Scientist: The target is 6-carboxy-5,6,7,8-tetrahydropterin synthase from Leptospiraceae: MFFREAGKFYIRIEERFESSHFLYKYFPDGSDEPIHGHSFKVEVYLSGKKNIGEDGISFDFLTSKKRLRALVAELDHILINEHSDFKKTNPTSENLARWFYSGLKESVHGAEGKVERIVIHEGPENLAFFEPAQG

The starting design, an 84-residue minibinder, is: RTYAEIFGFDSPESARVTIQQVARRIKDPAIAAEMKELGLDLKGMSNAEAREIMEAASDEIVGKAAELLGKHRDELKVAFGPYR

A model of the two together, with the target as the first chain:
């Protein structure tokens, strides 16, 4: 009975990290924020096969989880502004979401999946998310 | 009553990473000497070396470091409160 329900499968993977940043030219007078830290969480929403086979798997997320951990390791416990990709780009939650998308898409899309959404939590109360444009 | 709660960090770990990055970049010799008295002489260290020291530090020492750096927040341009 339930095997015949129509729909789309989504998979979520996530990682947490602790890091620091500042936003340059954030204040109205053009001055930078001071250095400060946040507890971050990155969530990745994936989709895969429309019709799952005998193994019952729409997308095998283990490779994507490993890639996500590698990307997190680049940002964990650093000053993100000093990472080469953020020297001229404010490390906002919005830009972090796009950064993770860019770092994940080749491994996910090459494995017959799609990255549907990246969510960056900045502390316990605030988040930004990124959904790639449909081609 | 954790030092993270007192100083407005998301967590004890976010406080430790803030202290790590600020202490690595202290230019004022007097402030650096105060941090050295706490066992947190991180000035000029690599990120990995500084992280190991911060991981080994007790919560009591980290709380004292947060208080010390907070007293010098304007000079150090560091924040222990809500910032974007």
């Amino acid at each position: 009975m339930f095997f015949r329900e129509a729909g789309k499968f989504y998979i979520r993977i996530e990682e947490r990290f602790e890091s620091s940043h500042f936003l340059y030219k954030y204040f109205p007078d053009g001055s930078d924020e001071p250095i400060h830290g946040h507890s971050f969480k990155v969530e990745v929403y994936l989709s895969g096969k429309k019709n799952i086979g005998e193994d019952g798997i729409s997308f095998d997320f283990l490779t994507s989880k490993k890639r996500l951990r590698a990307l997190v390791a680049e940002l964990d416990h650093i000053l993100i502004n000093e990472h080469s990709d953020f020297k001229k780009t404010n490390p906002t939650s919005e830009n972090l979401a796009r950064w993770f998308y860019s770092g994940l898409k080749e491994s996910v899309h090459g494995a017959e999946g799609k990255v549907e959404r990246i969510v960056i939590h900045e502390g316990p109360e605030n988040l930004a998310f990124f959904e790639p444009a449909q081609g | 009553r954790t030092y993270a709660e007192i100083f407005g960090f998301d967590s004890p770990e976010s406080a430790r990473v803030t202290i790590q990055q600020v202490a690595r970049r202290i230019k004022d010799p007097a402030i650096a000497a105060e941090m050295k008295e706490l066992g947190l002489d991180l000035k000029g260290m690599s990120n990995a070396e500084a992280r190991e020291i911060m991981e080994a530090a007790s919560d009591e020492i980290v709380g004292k470091a947060a208080e010390l750096l907070g007293k010098h927040r304007d000079e150090l341009k560091v924040a222990f409160g809500p910032y974007r």

Where does it sit?

Colleague: The binder's second helix lies across target residues Glu18 to Ser20, Ile35 to Ser39 and His77 to Glu82. Its C-terminal loop follows the target's Pro34 and Ile35 toward Leu23, Tyr26 and Glu94. These structures and outcomes are all predictions, with no affinity measurements behind them. Each design is built on and compared with the best so far, the reference.

Scientist: What does Gln21Arg do in the second helix?

Colleague: It is predicted to impair binding severely. The glutamine hydrogen-bonds to the backbone of target His77 and rests against Ile78 and Leu79. With arginine, the model cannot place the binder reliably, perhaps because a long, charged side chain does not fit there.

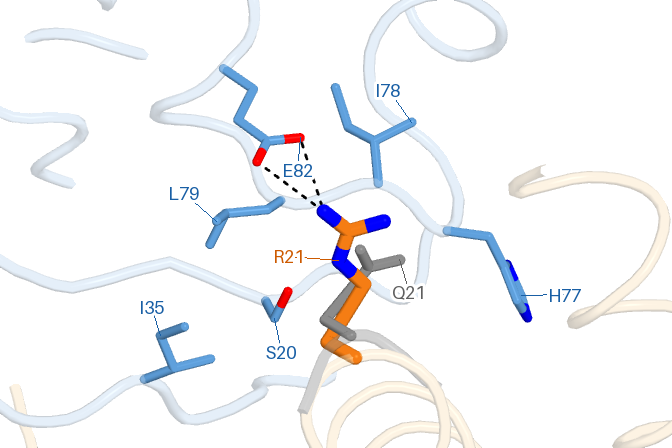
Gln21Arg, old side chain gray and new orange, with target Ser20, His77, Ile78 and Leu79 in blue. Dashes in these pictures mark polar contacts in a single prediction; only those that persist from model to model count as bonds in the text.

Scientist: And Gln20Ile with Arg25Gln, on the same helix?

Colleague: That pair is expected to hurt. Isoleucine loses the hydrogen bond to the target's His77 backbone. Position 25 trades a salt bridge with target Glu82 and packing against Leu79 for a hydrogen bond to Glu82 and contact with Ile35. Either substitution could be responsible.

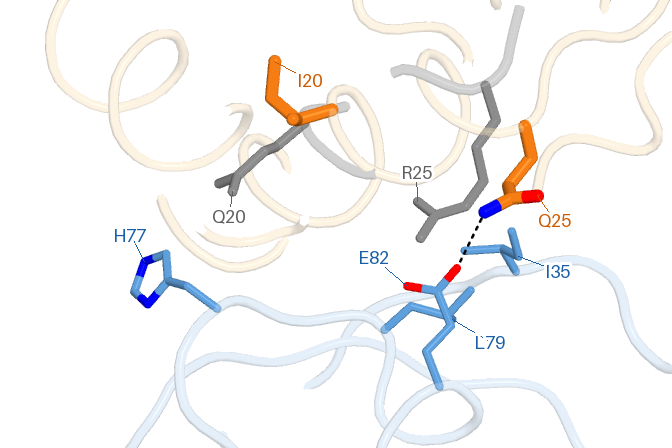
Gln20Ile and Arg25Gln with target Ile35, His77, Leu79 and Glu82.

Scientist: What about Ala4Ile, in the first helix?

Colleague: This design is more likely to bind, by the model, and becomes the reference. Neither residue keeps contact with the target, and some interactions elsewhere disappear, so the contacts do not explain the gain.

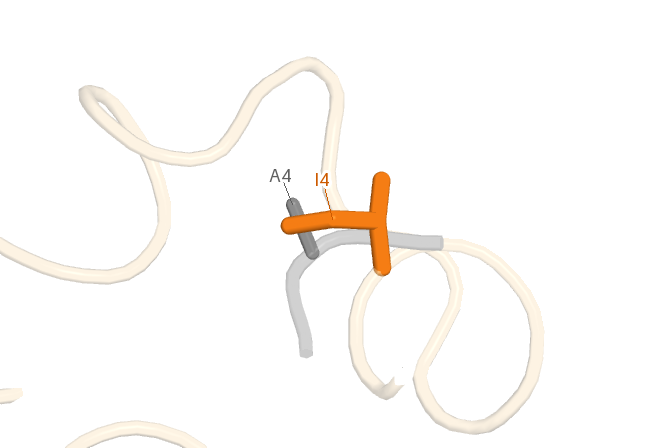
Ala4Ile, with no target residue close enough to draw.

Scientist: Glu13Asp with Val22Pro?

Colleague: Together they are expected to hurt badly. Either acid at 13 sits against the like-charged target Glu18, while proline loses valine's contact with target Ile35. Proline may also distort the second helix, where both sit, though its effect is not isolated.

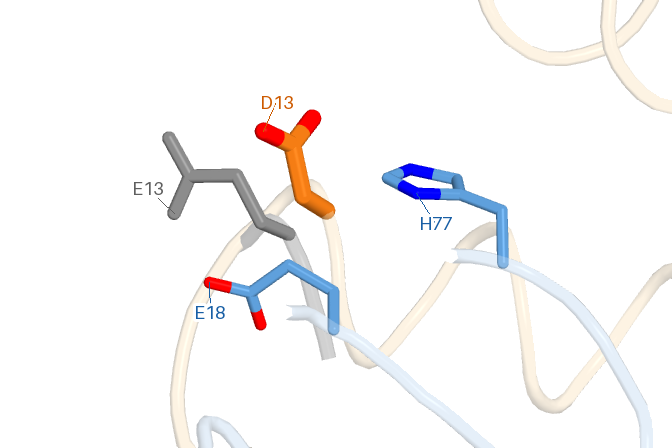
Glu13Asp with target Glu18 and His77.

Scientist: How does Leu42Ile fare?

Colleague: Predicted binding is about the same, and the reference stays. This loop position has no lasting contact with the target as either residue.

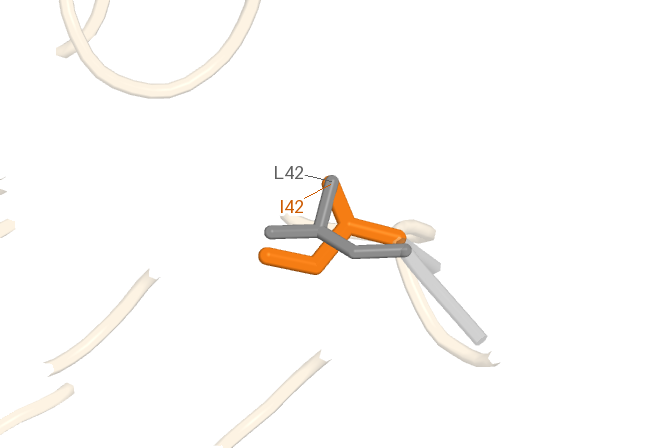
Leu42Ile, with no target residue near enough to show.

Scientist: And Lys77Glu, in the C-terminal loop?

Colleague: It is predicted to impair binding. Both residues only graze target Pro34 and Ile35, so the contacts offer no clear cause. Added negative charge may be unwelcome at a site rich in acids.

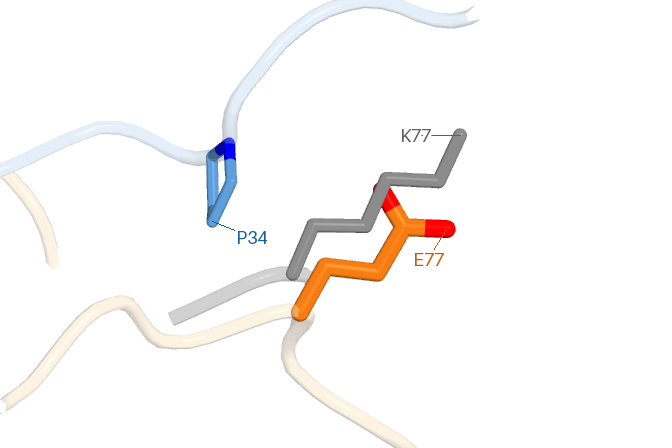
Lys77Glu beside target Pro34.

Scientist: What happens with Glu37Ala and Ala79Gly?

Colleague: They are predicted to improve binding, and both join Ile4 in the reference. Position 37, in the third helix, has no stable target contact either way. Glycine at 79 gives up packing against target Pro34 but keeps the backbone hydrogen bond to target Ile35, and binder Lys77 gains its own backbone bond to that residue. Glycine's flexibility may let the loop settle better.

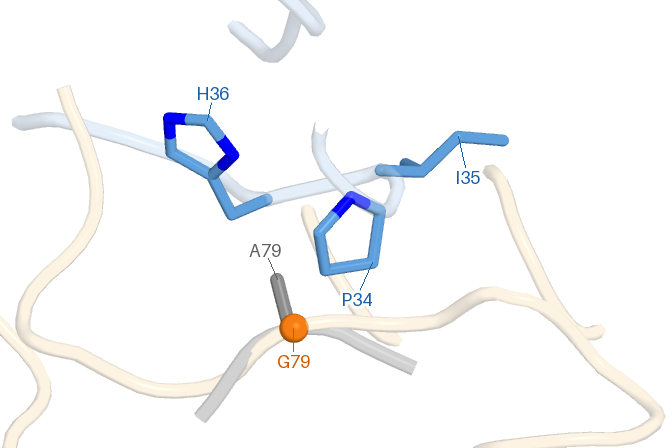
Ala79Gly with target Pro34, Ile35 and His36.

Scientist: What of Arg84Glu, at the binder's C-terminus?

Colleague: The model makes this design less likely to bind. Arginine forms a salt bridge with target Glu94 and lies against Leu23 and Tyr26, while its backbone hydrogen-bonds to target His21, Glu33 and His38. Glutamate holds none of these, plausibly because the nearby acids repel it.

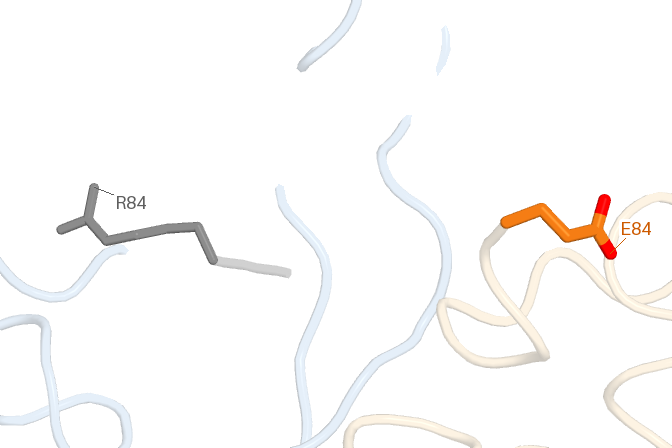
Arg84Glu, with the old binder laid onto the new pose and no target residue close enough to draw.

Scientist: Asp10Asn with Arg84Gln?

Colleague: This combination is expected to hurt. Gln84 keeps arginine's backbone bonds and packing but lacks the salt bridge to target Glu94. Asn10, in the loop before the second helix, still bonds to target His38 but loses Ser39, Gly123 and Pro124. The cost could come from either position.

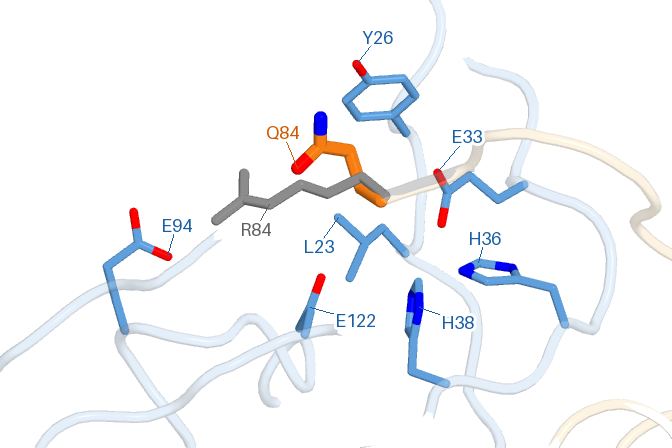
Arg84Gln with target Leu23, Tyr26, Glu33, His38 and Glu94.

Scientist: And Gly79Ala, restoring the starting residue?

Colleague: It is predicted to impair binding. Alanine regains contact with target Pro34, but here the backbone bond to Ile35 goes. Since binder Ala37 remains, this isolates a benefit of glycine. Alanine does make that bond in the starting design, so I infer that glycine simply makes the pairing easier.

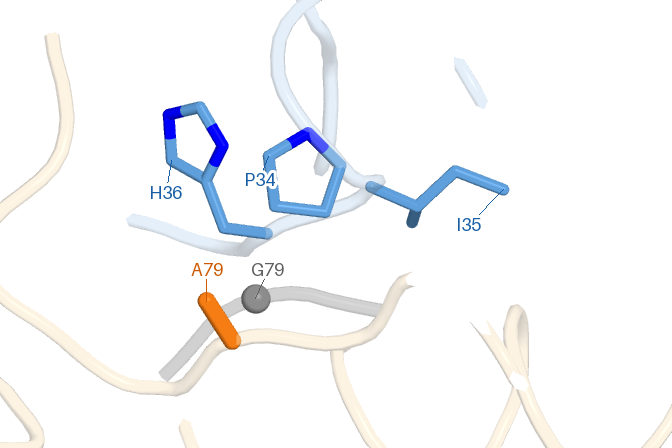
Gly79Ala with target Pro34, Ile35 and His36.

Scientist: What does Tyr83Val do, further along that loop?

Colleague: It leaves predicted binding essentially unchanged, and the reference keeps tyrosine. The ring touches target Phe27, Glu33, Pro34 and His36, whereas valine reaches only His36. That broad contact apparently adds little.

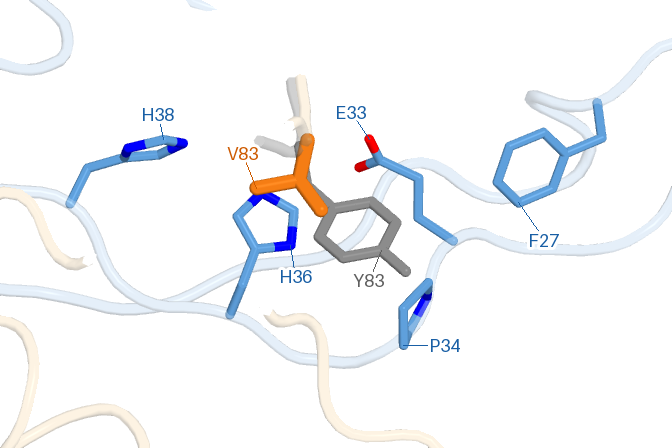
Tyr83Val with target Phe27, Glu33, Pro34 and His36.

Scientist: How about Arg25Lys?

Colleague: That substitution is expected to hurt. Lysine preserves the salt bridge with target Glu82 but loses contact with Leu79, and binder Gln21 loses its bond to the target's His77 backbone. Charge alone seems insufficient, and arginine's reach and flat end may matter too.

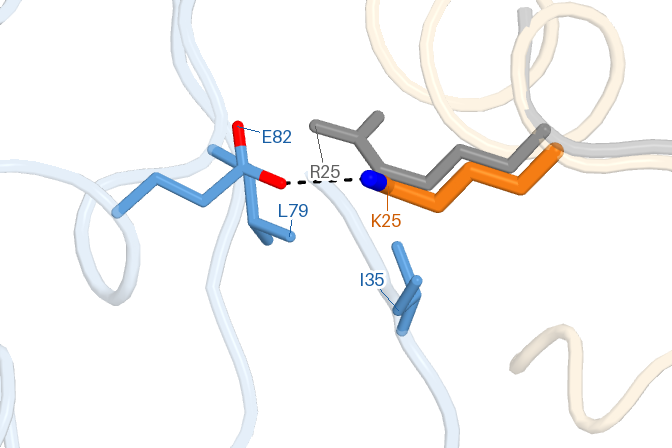
Arg25Lys with target Ile35, Leu79 and Glu82.

Scientist: And Val17Leu together with Arg25Lys?

Colleague: By the model, this design is far less likely to bind. Leucine shifts the second helix's contact from target Glu18 to Ser20, retaining Ser19 and His77. Lysine again misses target Leu79, and binder Gln20 and Gln21 both lose their bonds to the target's His77 backbone. The drop exceeds that for lysine alone, suggesting that leucine's bulk disturbs the helix's seating.

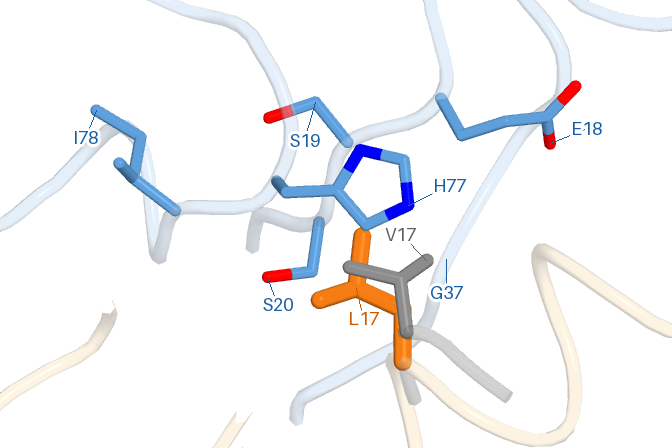
Val17Leu with target Glu18, Ser19, Ser20 and His77.

Scientist: Gln21Leu with Arg84Leu?

Colleague: They are predicted to impair binding sharply. Leu21 still touches target Ile78 but loses Leu79 and the hydrogen bond to His77. Leu84 no longer holds the target at all. Both substitutions remove polar interactions, and their shares cannot be separated.

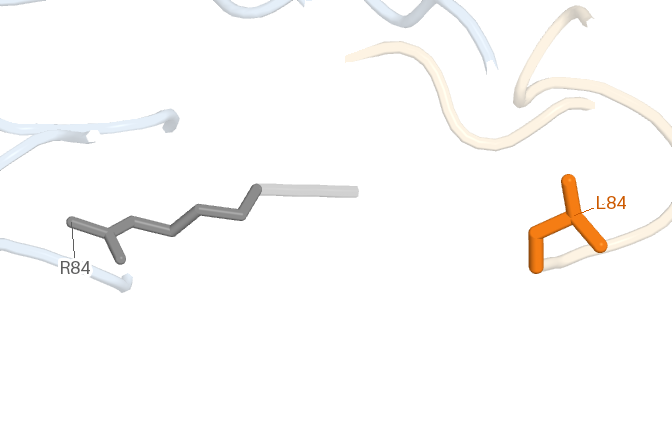
Arg84Leu, with the old binder overlaid on the new pose and no target residue near enough to show.

Scientist: What about Gln20His with Arg25Tyr?

Colleague: These are expected to hurt greatly. Histidine only brushes target His77, where glutamine bonds to the backbone. Tyrosine replaces the salt bridge to target Glu82 with a hydrogen bond and loses Leu79. Binder Arg24 picks up a bridge to that glutamate, evidently without making up the difference.

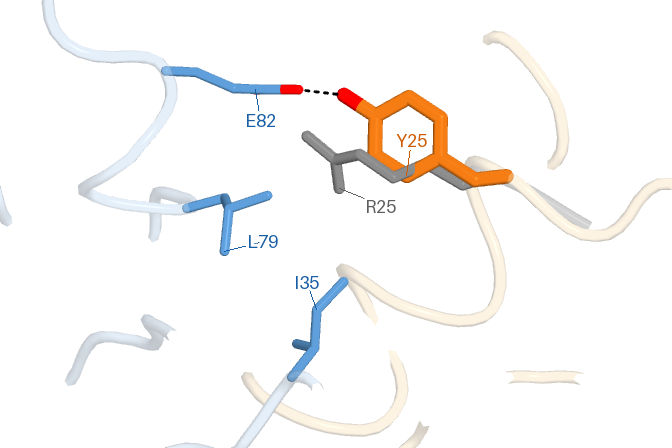
Arg25Tyr with target Ile35, Leu79 and Glu82.

Scientist: How does Gln21Ser fare?

Colleague: It is expected to help, and this design becomes the reference. Serine gives up glutamine's contacts with target His77, Ile78 and Leu79 and hydrogen-bonds to target Ser20 instead. A small polar residue may fit this spot more comfortably, which is consistent with the arginine and leucine designs.

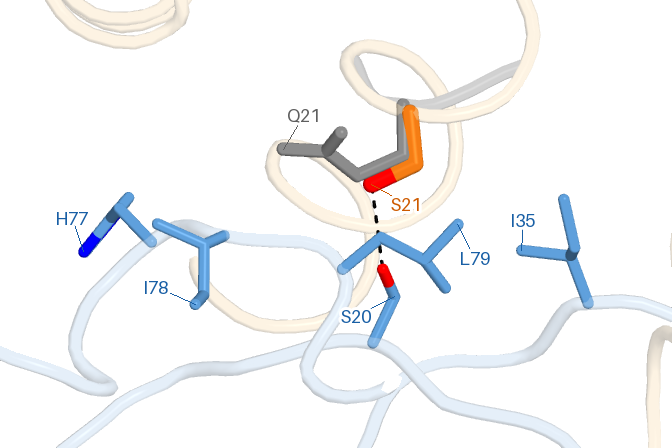
Gln21Ser with target Ser20, His77, Ile78 and Leu79.

Scientist: And Arg25Gln with Arg84Gln?

Colleague: The pair is predicted to impair binding. Gln25 only skims target Ile35, Leu79 and Glu82. Gln84 keeps the packing and most backbone bonds, but both arginines' salt bridges, to target Glu82 and Glu94, are gone. Those losses are a likely cause, though neither is isolated.

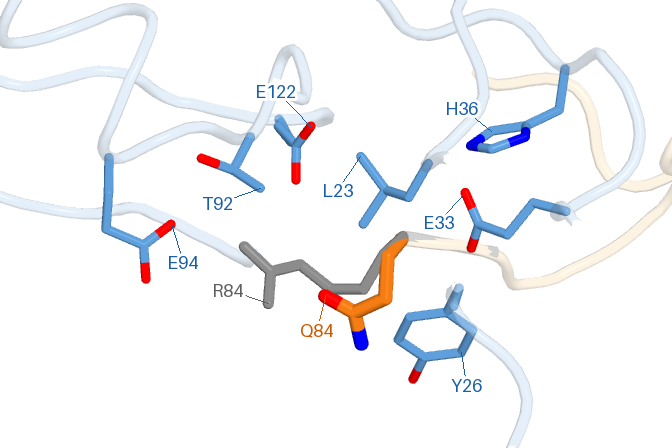
Arg84Gln with target Leu23, Tyr26, Glu33, His36 and Glu94.

Scientist: Which design is best overall?

Colleague: The one carrying Ala4Ile, Gln21Ser, Glu37Ala and Ala79Gly: RTYIEIFGFDSPESARVTIQSVARRIKDPAIAAEMKALGLDLKGMSNAEAREIMEAASDEIVGKAAELLGKHRDELKVGFGPYR

By the model, it is far more likely to bind than the starting design, and its interface is predicted with confidence.

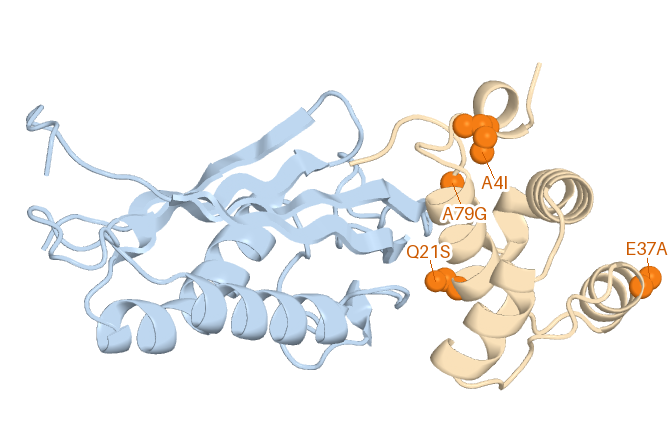
The final complex, target pale blue and binder pale orange, with side chains that differ from the start as orange spheres.

Scientist: So what does this target want from a binder?

Colleague: The predictions favor a helix with compact residues facing the target: valine at 17 against target Glu18, Ser19 and His77, and serine at 21 bonding to target Ser20. They favor arginine at 25, for target Glu82 and Leu79, and at 84, for target Glu94, Leu23 and Tyr26. Glycine at 79 suits backbone pairing with target Ile35. Isoleucine at 4 is also favored, for no evident reason, while position 83 tolerates valine.

Binder Asp10 and Gln20 supply hydrogen bonds and Val22 a hydrophobic contact. They seem worth keeping, though the evidence comes only from paired substitutions. The predictions argue against arginine at 21, lysine at 25 and glutamate at 77 or 84, and, less directly, against leucine at 17 or proline within the contact helix.